# Editing a minibinder against a Heimdallarchaeum OB domain-containing protein

The starting design is a 75-residue minibinder that lays its first two helices against a helix near the end of the target sequence. The target is an OB domain-containing protein from Heimdallarchaeum, possibly represented here by a single domain.

Target: MSISNFQKKVAYIEKQIDEISTMGNYCIVGEITKIEDNGFQLSDETGEIKVKVSEGSVYKELEEGNKVRIFGKIESELKIIKSDIIQKLHDLDLNLYRKMRIIEKSLFE

Starting design: QSKSERAMYNFALEIKNYGKKHGVPKKESREVVRTILFLFASGQPELVSKIDFPGFSKKDLSKIIKKFAEDLKSQ

This is the structural model for those sequences.
Amino acid sequence: MSISNFQKKVAYIEKQIDEISTMGNYCIVGEITKIEDNGFQLSDETGEIKVKVSEGSVYKELEEGNKVRIFGKIESELKIIKSDIIQKLHDLDLNLYRKMRIIEKSLFE
Amino acid sequence: QSKSERAMYNFALEIKNYGKKHGVPKKESREVVRTILFLFASGQPELVSKIDFPGFSKKDLSKIIKKFAEDLKSQ
């Protein structure tokens, strides 16, 4: 278990898709709507974004309808994110997750 | 004003106040809230017991989490 740190490690900023307005490192939670040759389309309630995956990632296990949390970089186009990490979220309640984020931000920011 | 929203708010506030009382940096308390809430939202609340949260006694945290879990059981 990692000991907590007072320094920022890697700053992935959690955002809904419609909140992304600049290049950067982001964490996005959503549902896969379309599988593509080198990635997938990801949707949340606010928008869609294309997720690019690197060769050798385990994206073969991903299917339309899967819910995922991705950590990635937006470098050139705001609607394309290059994934670093993809986590499958089998039982995620997206509505509850969004409410969690609102509450957590209100109390700690 | 759902019951789940109130339960999550009260849980997060209890963690924040506990951390402040026991000298835990605010960023650390935020991570505790984020981690536990995410595990609940993803249907994996049982995994909370496998994580050490520095600055939070297991007994006290367990009480706070038990109350949260009871509040989340929508009636």

All structures and binding effects described here are computed predictions, not experimental measurements.

On binder helix 1, E5 forms a salt bridge with target K99, while M8, Y9 and L13 cover a hydrophobic stripe of target L96, M100, I103 and L107. Binder K16, K26, R30 and V33 surround target F108. On helix 2, R30 and R34 pair with target E104, L37 meets target M100, and F38 rests against target R69, L89 and Y97. Each variant is made from, and compared with, the best design so far, called the baseline.

## K27R/I51M

K27R/I51M ranks about level with the starting design. Neither binder position 27, on helix 2, nor position 51, in a loop, keeps a lasting contact with the target before or after, which probably explains the lack of effect. The baseline stays.

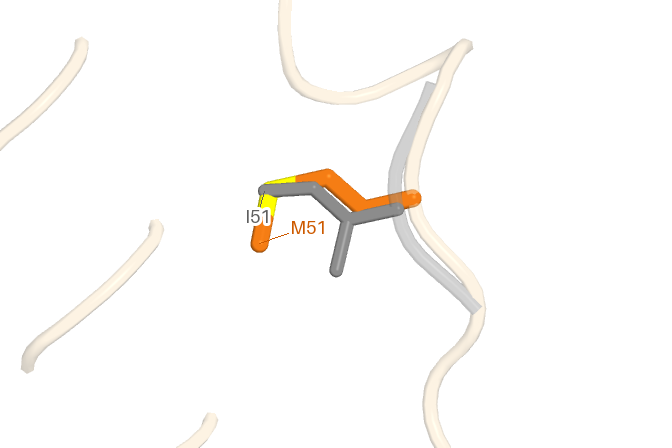
I51M, with the old binder laid onto the new pose and no target residue near enough to draw; close-ups show old side chains in gray, new ones in orange and target residues in blue. These views use one predicted model apiece and draw its polar contacts as dashes; the text follows the consensus of the predictions, so the two can differ.

## R30S/K50R

R30S/K50R is predicted to bind more weakly and is dropped. Binder R30 forms salt bridges with target E104 and E109 and leans on F108, whereas binder K50, on helix 3, has no stable partner. A short serine plausibly gives up those interactions, but the variant cannot be placed reliably on the target, and neither edit is tested alone.

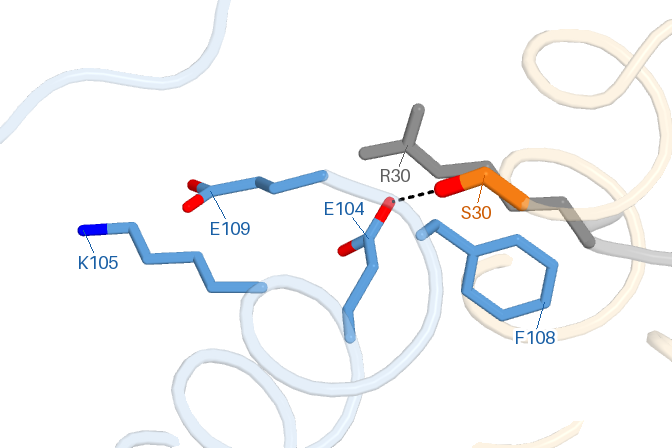
R30S with target E104, K105, F108 and E109.

## E5D/A12T

The helix 1 pair E5D/A12T is predicted to be tolerated, without gain, and is not kept. Aspartate preserves the salt bridge to target K99 but loses glutamate's packing there. Threonine settles against target L107 and F108, which alanine only grazes. Elsewhere, binder R34 gains a salt bridge to target E14 and binder R30 stops packing against target E104. These small changes may cancel.

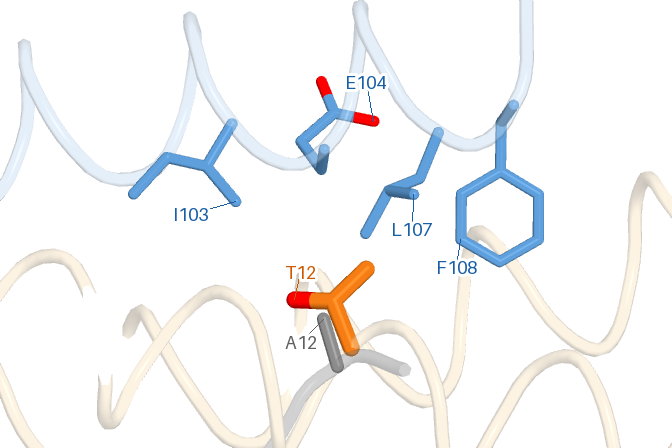
A12T beside target I103, E104, L107 and F108.

## S29T/R34H

S29T/R34H, on helix 2, is expected to enhance affinity and becomes the baseline. With its extra methyl group, threonine rests on target F108, which serine hardly reaches. Histidine replaces the arginine's salt bridge to target E104 with hydrogen bonds to E14 and E104, and fits against target M100, R101 and E104. It also removes a positive charge from beside target R101, which may relieve repulsion. Binder R30 loses its packing against target E104. Either edit, or both, could account for the gain.

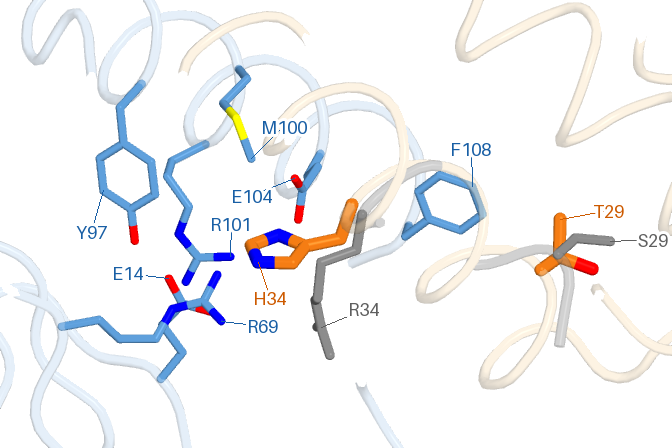
R34H and S29T among target E14, R69, Y97, M100, R101, E104 and F108.

## K26R/F38L

K26R/F38L scores below the baseline and is set aside. At one end of the helix 2 interface, arginine adds hydrogen bonds to the backbone of target L107 and F108. Toward the other, leucine retains target R69 and Y97 but loses M100. The smaller side chain may leave this pocket underfilled, outweighing the new bonds.

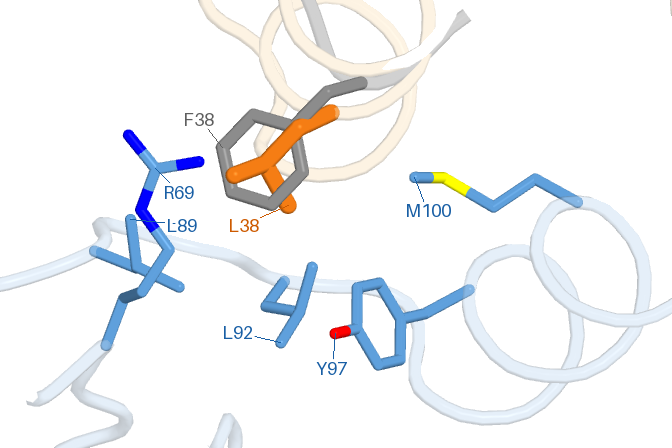
F38L with target R69, L89, L92, Y97 and M100.

## Q1M/R30H

With Q1M/R30H, the binder is predicted to bind more tightly, and both edits carry forward. Binder position 1 has no persistent contact in either form. On helix 2, H30 gives up the salt bridges to target E104 and E109, instead hydrogen-bonding to E104 and lying against E104 and F108. Another positive charge near target R101 disappears. That makes R30H the likelier contributor, although it is not isolated.

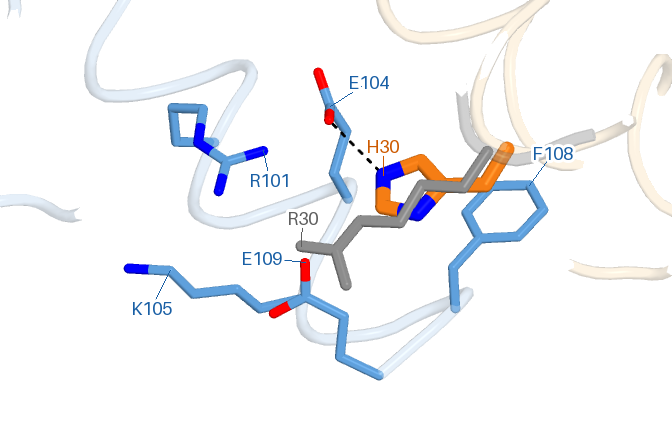
R30H near target R101, E104, K105, F108 and E109.

## E5L/H34N

E5L/H34N ranks far lower and is discarded. No dependable bound structure emerges, so only the old contacts offer clues: binder E5 lies along target K99, and binder H34 hydrogen-bonds to target E14 and E104 while touching M100. Leucine cannot complement the lysine's charge, and asparagine may be too small to replace the histidine ring. Their separate effects are unknown.

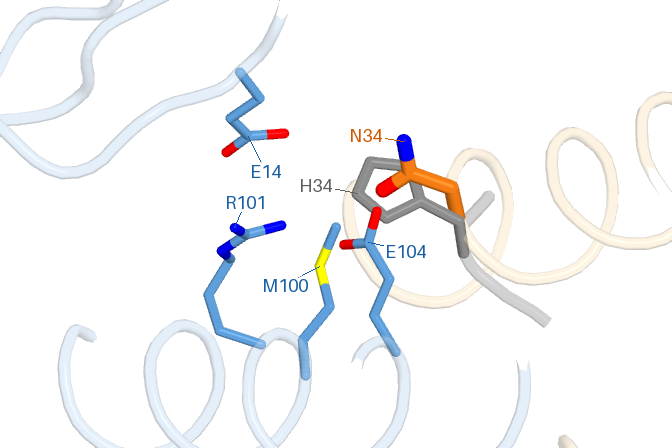
H34N with target E14, M100, R101 and E104.

## Y9E/L13Y

Y9E/L13Y leaves predicted affinity about the same, so the baseline holds. On helix 1, glutamate only brushes target I103 and L107, which the tyrosine at position 9 covers. The new tyrosine at position 13 maintains leucine's contact with target L107. This edge of the interface appears forgiving, though the edits could be offsetting each other.

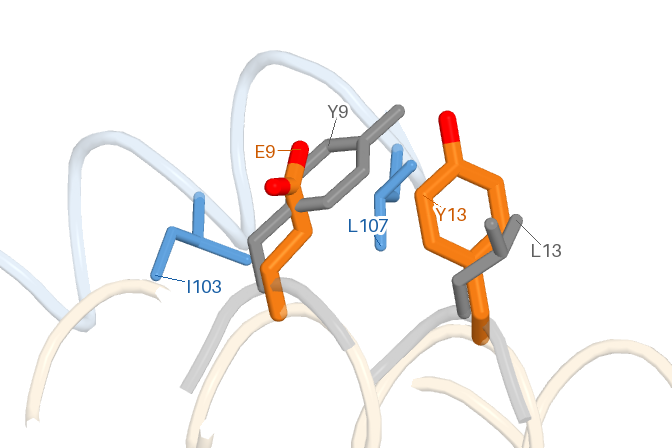
Y9E and L13Y facing target I103 and L107.

## A41V

A41V is predicted to be advantageous and joins the baseline. This helix 2 residue keeps its backbone hydrogen bond to the backbone of target D93 and its contact with L96, and now also reaches target Y97 and M100. Valine's branched side chain probably fills hydrophobic space that alanine leaves empty. Meanwhile, binder E5 regains its salt bridge to target K99, and binder H34 loses contact with target M100. Here the gain belongs to a single edit.

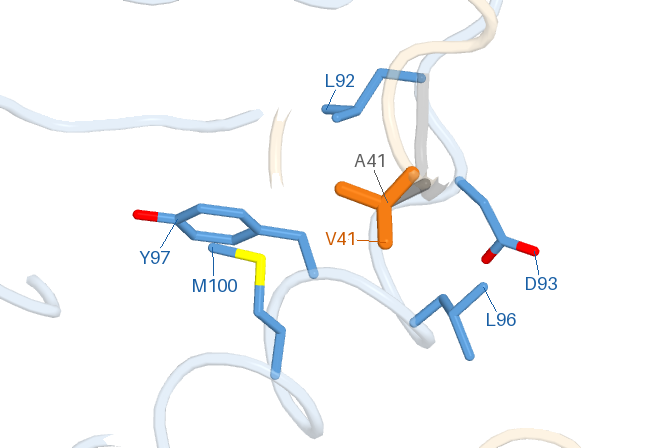
A41V among target L92, D93, L96, Y97 and M100.

## K27E

K27E scores on a par with the baseline and is not adopted. Neither side chain at this helix 2 position engages the target consistently, which may be why even a charge reversal matters little.

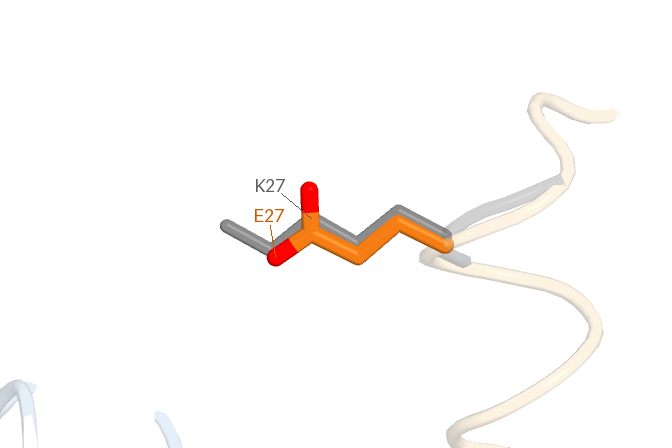
K27E, with no target residue close enough to draw.

## K20E/V24T

No appreciable change in affinity is expected from K20E/V24T, and the baseline remains. Binder position 20, on helix 1, and position 24, in the following loop, make no sustained target contact either way. Binder K16 loses its hydrogen bond to the backbone of target L107, apparently at little cost.

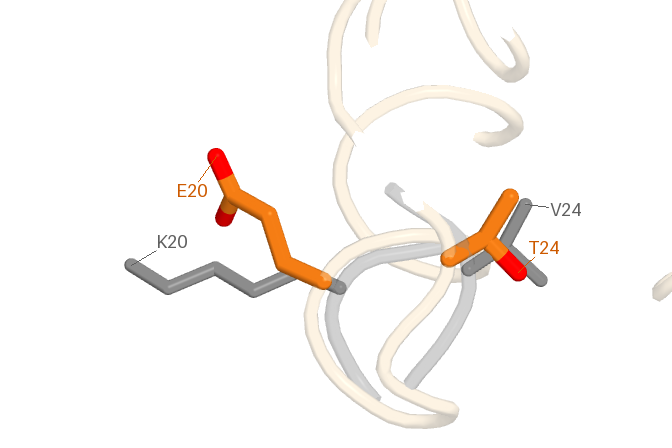
K20E and V24T, with no target residue within drawing range.

## N17E/V33A

N17E/V33A ranks alongside the baseline and is not retained. Binder position 17, on helix 1, stays out of the interface. On helix 2, alanine still meets target F108 as valine does, suggesting that a small nonpolar side chain suffices there.

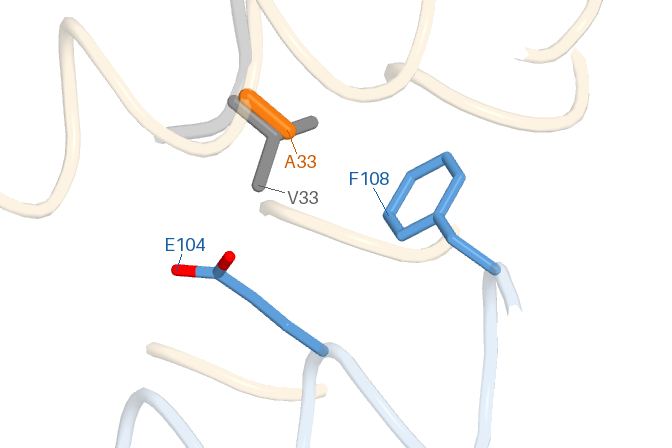
V33A beside target E104 and F108.

## K26R

On its own, K26R is predicted to be neutral, so lysine stays. Arginine keeps the contact with target F108 and again hydrogen-bonds to the backbone of L107 and F108. Added hydrogen bonds need not help, perhaps because they replace bonds to water. Although the baseline has since changed, this points to F38L as the likely liability in K26R/F38L.

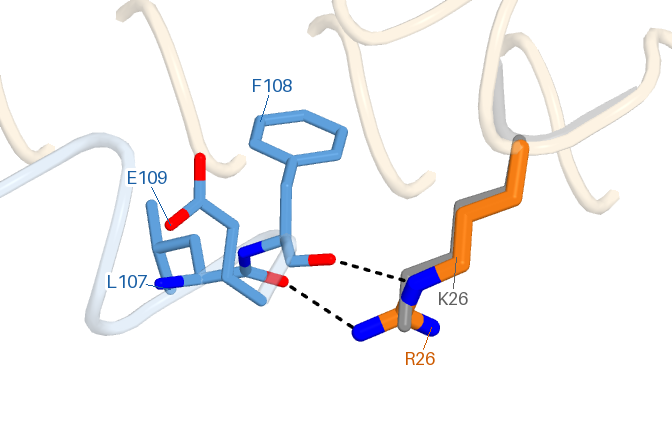
K26R with target L107, F108 and E109.

## V33T/F38M

V33T/F38M, on helix 2, is expected to reduce affinity sharply and is rejected. Threonine still touches target F108 but brings a hydroxyl to a nonpolar contact. Methionine holds on to target L89 and Y97 while losing R69 and M100, and binder H30 picks up target E109. A flexible chain may be a poor substitute for the broad phenyl ring, though V33T could share the blame.

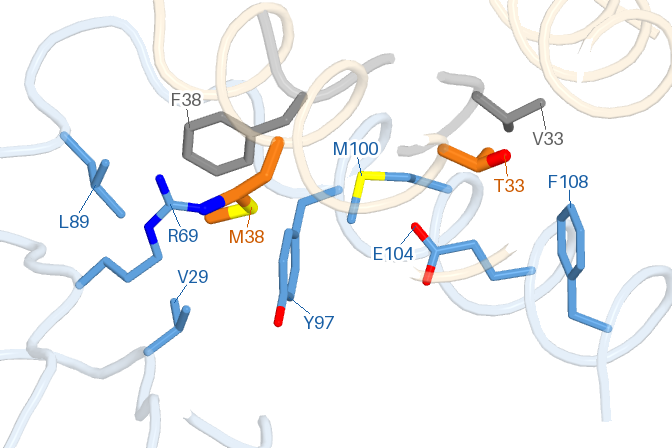
F38M and V33T with target V29, R69, L89, Y97, M100, E104 and F108.

## L37P/F38Q

L37P/F38Q is predicted to be severely damaging and goes no further. In the baseline, binder L37 covers target M100, and binder F38 sits among target R69, L89, Y97 and M100. The variant's placement is too uncertain to read new contacts. On general grounds, proline could distort helix 2, and polar glutamine is ill suited to a largely hydrophobic pocket.

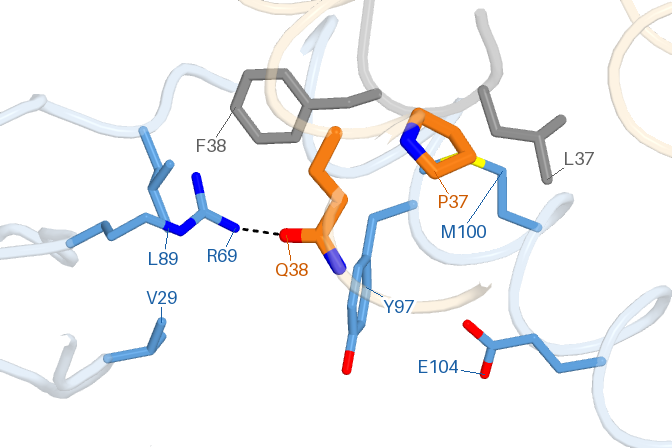
F38Q and L37P with target V29, R69, L89, Y97, M100 and E104.

## S4T/F38V

S4T/F38V scores far below the baseline, which is kept. On helix 1, threonine makes fuller contact with target L96 than serine does. Valine at binder position 38, however, retains only target M100, losing R69, L89 and Y97. Binder H34 gains a hydrogen bond to target R101, but binder V41 loses its backbone bond to target D93. Removing the ring may therefore disturb how this end of helix 2 sits.

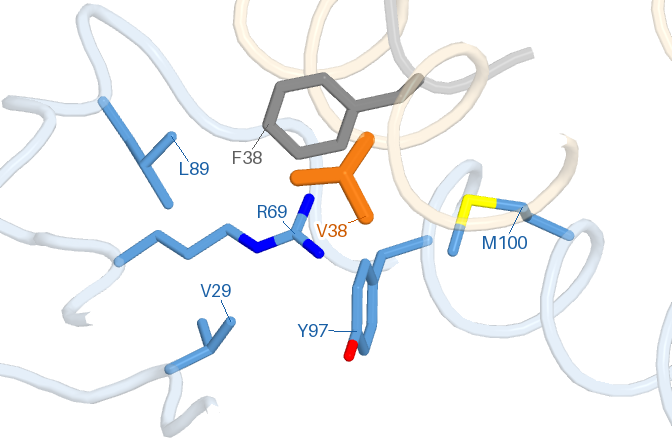
F38V facing target V29, R69, L89, Y97 and M100.

## E5A/S42T

Weaker binding is predicted for E5A/S42T, and neither edit is kept. Alanine removes the helix 1 salt bridge to target K99. On helix 2, serine just skims target D91 and L92, whereas threonine presses against L89. Binder S2 gains a hydrogen bond to target K99, and binder H34 recovers contact with target M100. These contacts alone do not identify the cause.

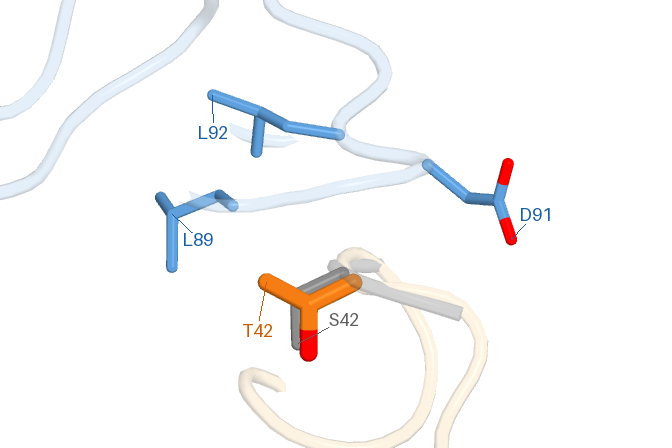
S42T near target L89, D91 and L92.

## E5A

E5A alone ranks about even with the baseline and is not taken up. The salt bridge again disappears, leaving only marginal contact with target K99 and I103, and a hydrogen bond from binder S2 to target K99 may compensate. This implicates S42T in the preceding loss, at least alongside E5A, possibly because a branched side chain fits poorly beside the target loop.

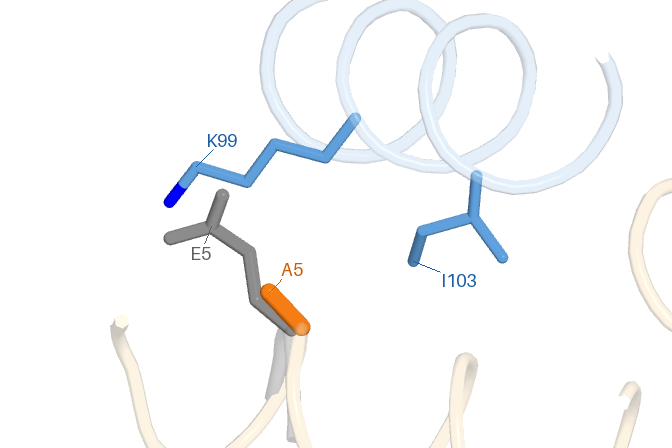
E5A beside target K99 and I103.

## The final design

The best design overall carries Q1M/S29T/R30H/R34H/A41V. It ranks far higher than the start, and its interface is predicted with confidence.

Final design: MSKSERAMYNFALEIKNYGKKHGVPKKETHEVVHTILFLFVSGQPELVSKIDFPGFSKKDLSKIIKKFAEDLKSQ

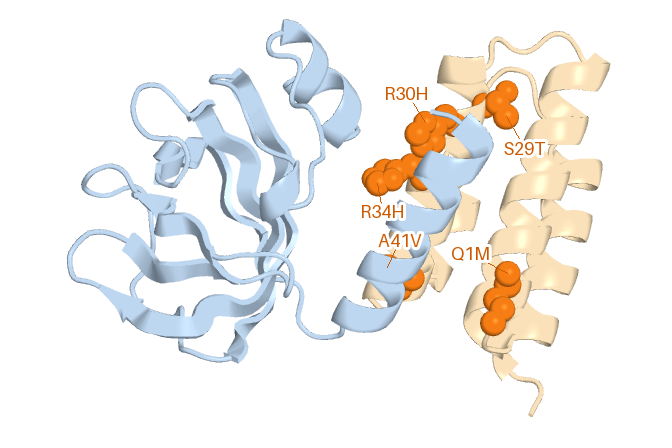
The whole final complex, with the target in pale blue, the binder in pale orange and side chains that differ from the start as orange spheres.

## What this target wants from a binder

The predictions favor nonpolar cover along the target helix from L96 to F108, supplied by binder M8, Y9, V33, L37, F38 and V41. Valine at binder position 41 is the one individually isolated gain, reaching target Y97 and M100 while preserving the backbone bond to D93. Binder position 38 appears to need phenylalanine's large ring: every variant replacing it ranks lower, although each carries another edit.

Near target E104, the favored designs have histidines at binder positions 30 and 34, which hydrogen-bond and pack without placing arginine's charge beside target R101. They also carry threonine at position 29, against target F108. The salt bridge from binder E5 seems dispensable, and positions 17, 20, 24 and 27 accept the substitutions tried.

The predictions argue against smaller, more flexible or polar replacements for binder F38. With less certainty, since these edits come in pairs, they also disfavor serine at binder position 30, asparagine at 34, proline at 37 and threonine at 42.